Editing a minibinder against a putative pterin-4-alpha-carbinolamine dehydratase

Target, a putative pterin-4-alpha-carbinolamine dehydratase from Bacteroidota: MKKLSEQEIESQLAKLDGWDYANGAIETSFEFKDFKETFSVMTRIAFECEAQGHHPDWSNVYNSLHIRLNTHDVGGLTEKDFKLAHSIEAIIESE

Starting binder, 81 residues: GNIEEAVKGVKLTKKDLEDAIKMAEDMPDFQKLLQEPIKLLEETGKKEISLDDLKKHFGEKFSANFLANMMYMVRELLKNQ

The two are predicted to dock like this:
């Protein structure tokens, strides 16, 4: 599993709208109508995370879901982080 | 976080989980998720499960925040019985 260079991260971020890069991680927030919808989406994301073997740091405040991705083992970002970010975006878009 | 504090000391029985499944007809992924703790209770013979139990057995699959939200959602569904 390879830690991405800054150039590789910039290239990957160009393909991913709405995510911020800072402190070795990518982060974003999503807003939902209510808690039930928020948790329903979180459940779908959780199953995808298990399927990929990759785990976000996430929290919800009110109907907001905040997601932070990095690869702790390398102290930065890998392709796993971007693959999961794209899967999360696909899940959100299909709702 | 606040969600872990909200479910601190909460213990759920197999019946609680089964009742939540019945009330979650519009949340099929949640129904599927709740089979995991039911299976754990059946396999271990334990009568109830806490957040600490969930973190111990499922912490590699699911974050503590997610597991706490799962417990919170079960309790919210049961309030509407």
């Amino acid at each position: 599993m390879k830690k991405l260079s800054e150039q590789e991260i910039e290239s990957q971020l160009a393909k991913l709208d709405g995510w911020d890069y800072a402190n070795g991680a990518i982060e974003t927030s999503f807003e939902f109508k209510d808690f039930k919808e928020t948790f329903s989406v979180m459940t779908r994301i959780a199953f995808e995370c298990e399927a990929q073997g990759h785990h976000p740091d996430w929290s919800n405040v009110y109907n907001s879901l905040h997601i932070r991705l990095n690869t702790h083992d390398v102290g930065g970002l890998t392709e796993k982080d971007f693959k999961l970010a794209h899967s999360i975006e696909a899940i959100i878009e299909s709702e | 976080g606040n969600i872990e504090e909200a479910v601190k000391g909460v213990k759920l029985t197999k019946k609680d989980l089964e009742d939540a499944i019945k009330m979650a007809e519009d949340m099929p992924d949640f129904q599927k998720l709740l089979q995991e703790p039911i299976k754990l209770l059946e396999e271990t013979g334990k009568k109830e499960i806490s957040l600490d139990d969930l973190k111990k057995h499922f912490g590699e699959k699911f974050s503590a925040n997610f597991l706490a939200n799962m417990m919170y959602m079960v309790r919210e569904l049961l309030k509407n019985q």

The site is mostly a helical face of the target, where F35, F39, M42, T43, A46 and F47 form a largely nonpolar strip bordered by K36, S40, R44 and E50. Target strands add W58 and N60. Every structure and binding effect described here is a computational prediction rather than a measurement.

Binder helix 5 meets the site with F66, N69, M70, Y72 and M73, and helix 3 with D29, F30, K32 and L33. The binder's D26, M27, F62 and S63 contribute from loops, and K61 from helix 4. Each trial edits the best design so far, called the reference, and is compared with it.

Trial 1 tries D26->T, K61->R and F62->N; predicted binding drops sharply. In the reference, binder D26 and K61 form salt bridges with target K36 and E50, and binder F62 rests on target A46. The variant cannot be placed reliably. Losing a charge and an aromatic ring may be costly, but the edits' effects cannot be separated. None is kept.

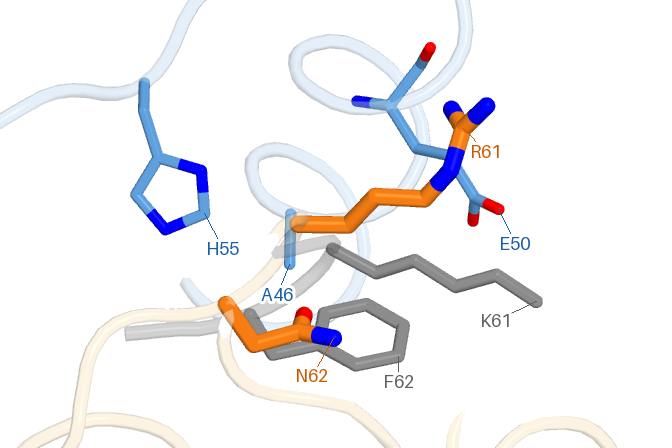
K61->R and F62->N, with the variant laid onto the reference pose, old side chains gray, new ones orange, and target A46, E50 and H55 blue. Each close-up shows one of several predicted models, with close polar atoms joined by dashes; the text goes by what most predictions agree on, which may be fewer bonds.

In trial 2, according to the prediction, the M73->Y variant binds about as well as the reference. On helix 5, tyrosine meets target F35, K36 and F39 just as methionine does, suggesting room for a ring but no benefit from it. M73 stays.

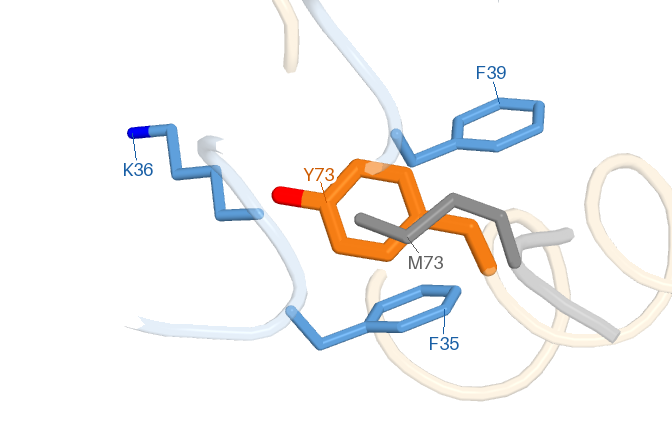
M73->Y beside target F35, K36 and F39.

Annotation for trial 3: S63->D makes the binder's predicted binding far stronger. This loop residue hydrogen-bonds to target W58 before and after. Elsewhere, binder D29 gains contact with target T43, binder L33 reaches target F39, and binder N65 forms a hydrogen bond to target N60. A charged carboxylate is a stronger acceptor than a hydroxyl and may help seat the whole interface. D63 enters the reference.

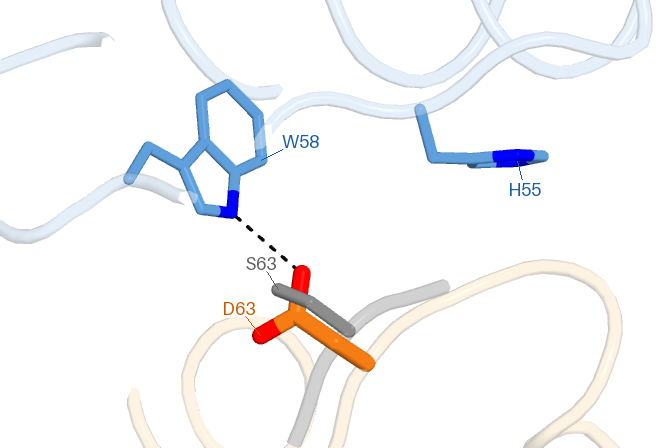
S63->D with target H55 and W58.

Trial 4 tries M27->Y; modelled binding rises. In its loop, tyrosine keeps methionine's contacts with target K36 and S40, while binder D26 loses its salt bridge to target K36 and binder D29 leaves target F47. The contacts alone do not explain the gain, though a flat ring may cover the lysine's hydrocarbon stem better. Y27 is carried forward.

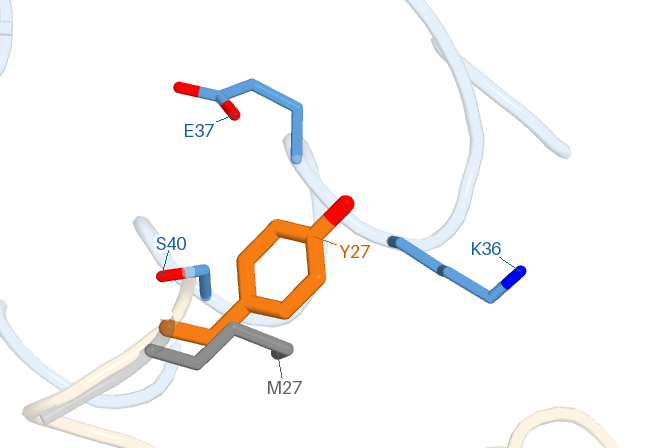
M27->Y near target K36, E37 and S40.

In trial 5, the variant with D29->Y, D63->P and N69->L is predicted to bind far worse than the reference. On helix 3, Y29 keeps the aspartate's contacts with target T43 and R44. Binder P63 only grazes target W58, losing the hydrogen bond. On helix 5, L69 keeps target F39 and adds F35 and M42, but the hydrogen bonds from binder positions 65 and 69 to target N60 disappear. The polar losses plausibly outweigh the added packing. The reference stands.

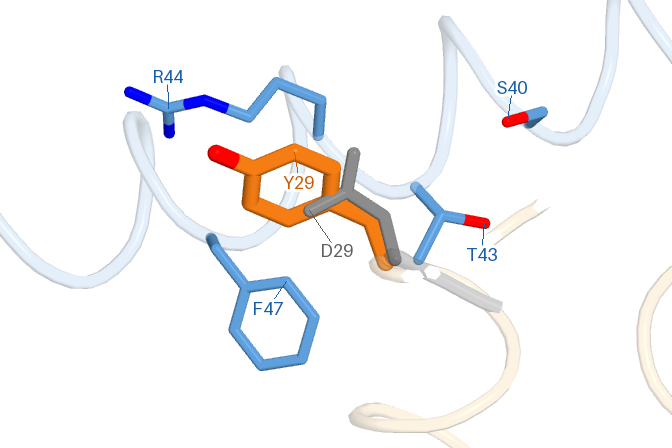
D29->Y among target S40, T43, R44 and F47.

Annotation for trial 6: E36->K leaves computed binding about the same. The glutamate on binder helix 3 has no lasting contact with the target, and the lysine merely brushes target F47. The position seems too peripheral for a charge reversal to matter. The binder keeps E36.

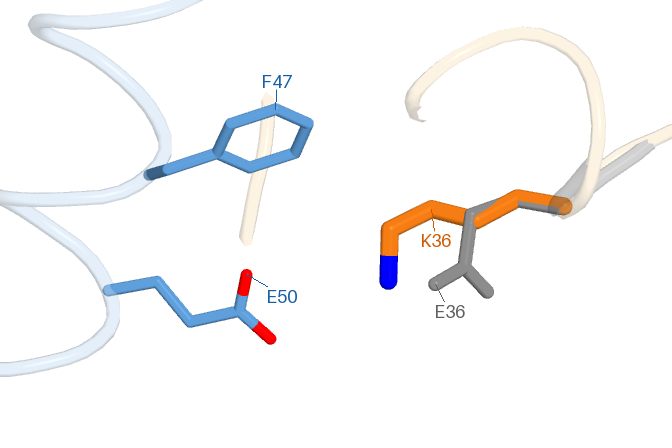
Binder E36->K with target F47 and E50.

Trial 7 tries F30->R, K61->R and F62->H; binding falls steeply, per the model. In the reference, these binder positions touch target F39, E50 and A46, respectively, while the variant has no dependable placement. Trading phenylalanines for charged or polar groups beside nonpolar target residues is a likely cause, although no edit is isolated. All are discarded.

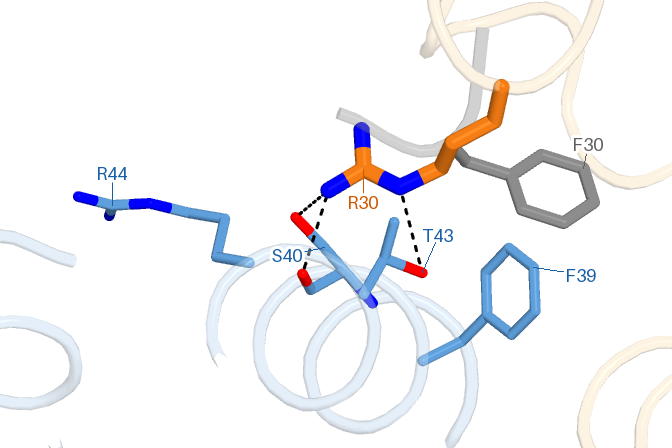
F30->R with target F39, S40, T43 and R44.

In trial 8, according to the prediction, the variant with Y27->V, D29->S and L33->G binds much worse than the reference. Beforehand, binder Y27 covers target K36 and S40, D29 meets target T43 and R44, and L33 spans target F39, T43 and F47. Where the variant sits is uncertain. Each edit shrinks a side chain, and glycine may also loosen helix 3, so this flank probably loses its fit. The reference is unchanged.

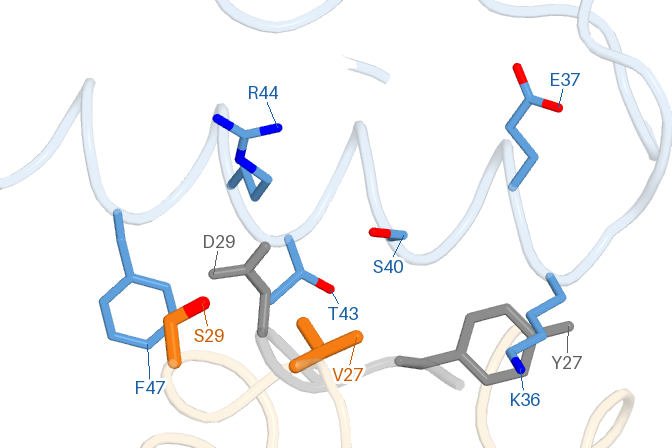
D29->S and Y27->V along target K36, E37, S40, T43, R44 and F47.

Annotation for trial 9: Y27->L, E60->Q and F66->I together make predicted binding far weaker. Binder L27 keeps target K36 but loses S40, and position 60 on binder helix 4 makes no persistent contact either way. Binder I66 retains target M42, A46 and W58 but gives up F39 and T43. Binder L33 and M70 also leave target F39, and binder N65 loses its bond to target N60.

There are gains: binder D26 recovers its salt bridge, and binder F62 and D63 settle against target F47 and W58. These apparently cannot make up for uncovering target F39, though the blame cannot be assigned to one edit. None is carried forward.

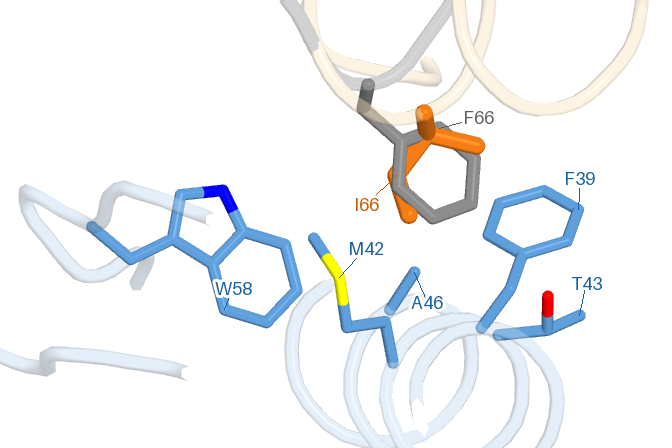
F66->I amid target F39, M42, T43, A46 and W58.

Trial 10 tries N69->L alone; modelled binding drops heavily. The asparagine touches target F39 and hydrogen-bonds to target N60, whereas the leucine meets only target M42. Binder N65 loses its bond to target N60 as well. In this setting, leucine seems to surrender polar pairing for too little packing. The reference keeps N69.

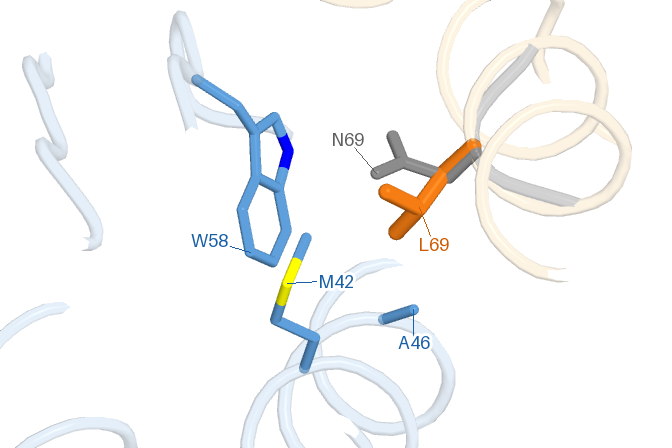
N69->L with target M42, A46 and W58, the old binder laid onto the new pose.

In trial 11, the variant with D29->Y, F30->V and N69->L is predicted to bind better than the reference. Binder Y29 keeps target T43 and R44 and extends to F47, while binder V30 keeps target F39 and adds S40. Binder L69 now lies against target F35, F39, M42 and N60, although the hydrogen bonds to N60 are again lost.

The leucine that hurts alone thus packs more broadly here. D29->Y and N69->L also appear in trial 5, so the difference lies in adding V30, keeping D63, or both. Perhaps the smaller valine lets both helices settle closer around target F39. All three edits enter the reference.

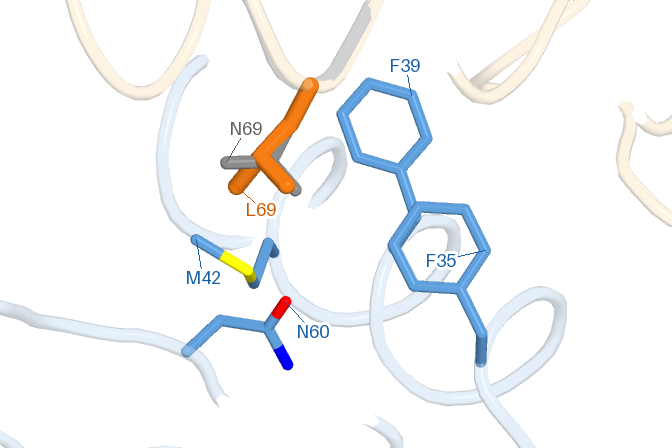
N69->L with target F35, F39, M42 and N60.

Annotation for trial 12: K32->W makes computed binding much weaker. The lysine on helix 3 lies against target F47, presumably through its hydrocarbon stem, but tryptophan finds no consistent contact. The rigid ring may be unable to follow the flexible chain's path, though this hardly explains so large a drop. K32 stays.

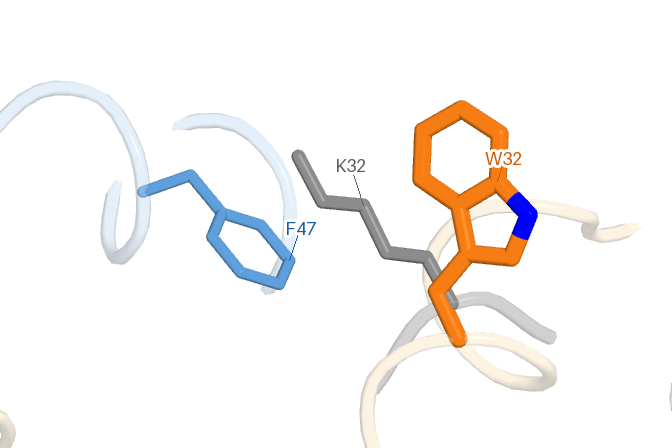
K32->W and target F47.

Trial 13 tries D63->I; binding drops sharply, per the model. The aspartate hydrogen-bonds to target W58, which an isoleucine side chain cannot do, and the variant yields no trustworthy bound arrangement. Alongside the serine and proline results, this suggests that the loop needs a hydrogen-bond acceptor here. D63 is retained.

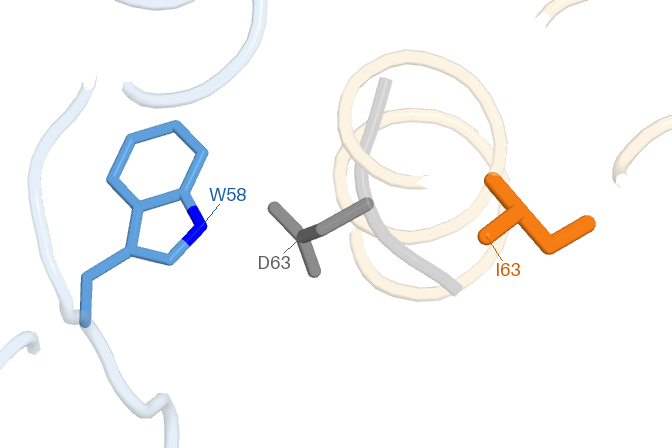
D63->I beside target W58, the variant laid onto the reference pose.

In trial 14, according to the prediction, the M73->I variant binds worse than the reference. Both side chains touch target F35, K36 and F39, so the contacts offer no explanation. Since tyrosine is tolerated in trial 2, isoleucine's branching next to the backbone may be what fits helix 5 less well. M73 remains.

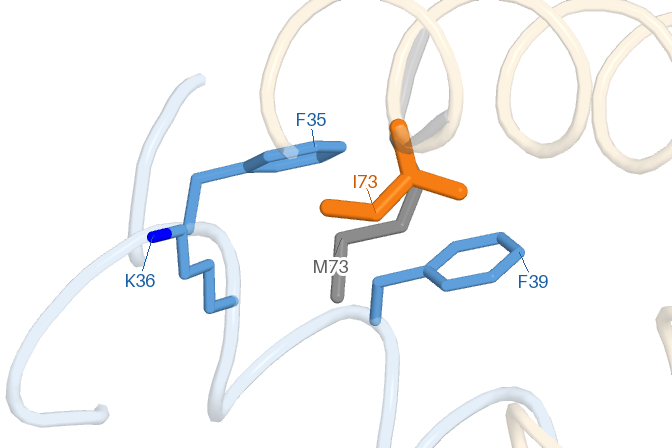
M73->I beside target F35, K36 and F39.

Annotation for trial 15: V30->E makes predicted binding far weaker. Glutamate keeps valine's contacts with target F39 and S40 and adds hydrogen bonds to the side chain and backbone of S40. These probably fail to repay the cost of stripping water from a charge beside an aromatic ring. V30 stays.

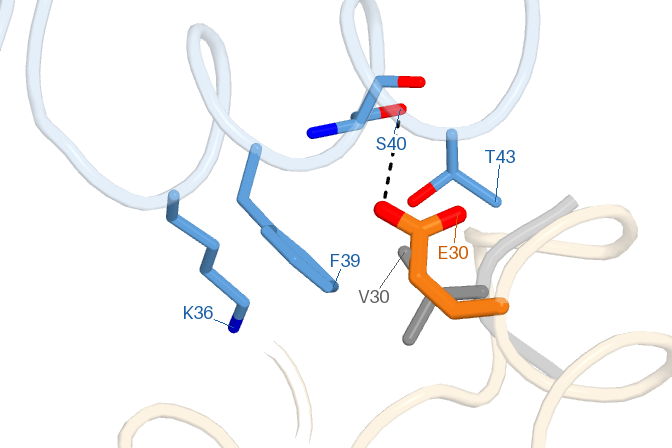
V30->E with target K36, F39, S40 and T43.

Trial 16 tries V30->L; modelled binding drops. Leucine meets target F39 and S40 as valine does, so the contacts do not account for the loss. A tight space that suits a compact nonpolar residue would be consistent with the phenylalanine, arginine and glutamate variants too. The reference keeps V30.

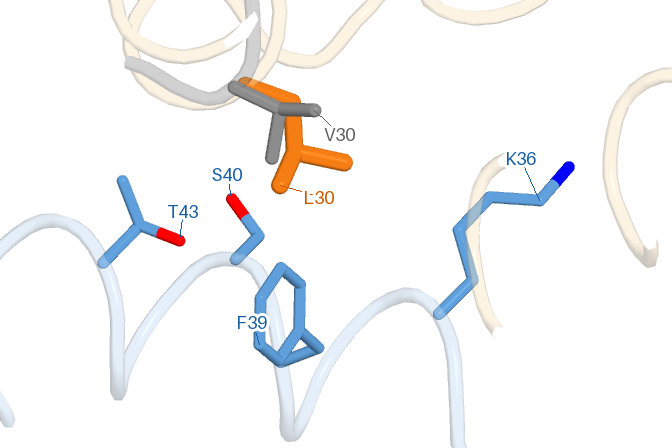
V30->L with target K36, F39, S40 and T43.

The best design overall comes from trial 11. It carries M27->Y, D29->Y, F30->V, S63->D and N69->L, has a confidently modelled interface, and is predicted to bind far better than the start.

Final binder: GNIEEAVKGVKLTKKDLEDAIKMAEDYPYVQKLLQEPIKLLEETGKKEISLDDLKKHFGEKFDANFLALMMYMVRELLKNQ

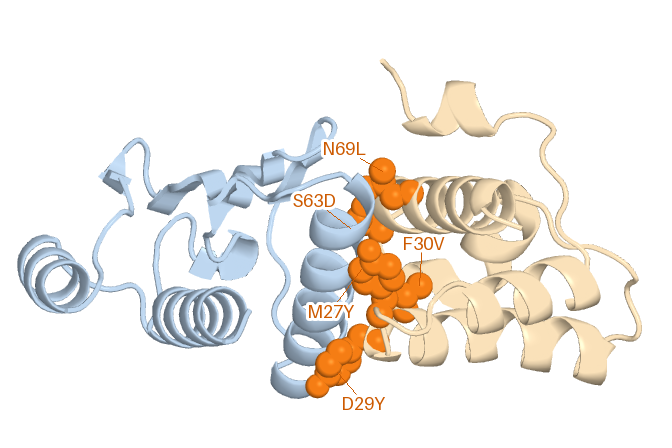
The whole final complex, with the target pale blue, the binder pale orange, and side chains that differ from the start as orange spheres.

For this target, the predictions favor broad nonpolar coverage centered on its F39. On binder helix 5, F66 reaches from target F39 to W58, while L69, M70, Y72 and M73 cover the area around target F35 and F39. Phenylalanine appears preferable at 66, though it is changed only alongside other edits, and methionine or tyrosine suits 73. Leucine at 69 is favored only in combination with Y29 and V30; in the other settings tried, the design with a hydrogen-bonding asparagine fares far better.

On the binder's other flank, the predictions favor tyrosine at 27 over target K36 and S40, a compact valine at 30, and Y29, K32 and L33 around target F47. The clearest polar preference is an acceptor at binder 63 for target W58, with aspartate well ahead of serine. They argue against a charge or extra bulk at binder 30, tryptophan at 32, a nonpolar residue at 63 and isoleucine at 73. Less specifically, they disfavor combinations that shrink binder 27, 29 and 33 or put a polar side chain at 62.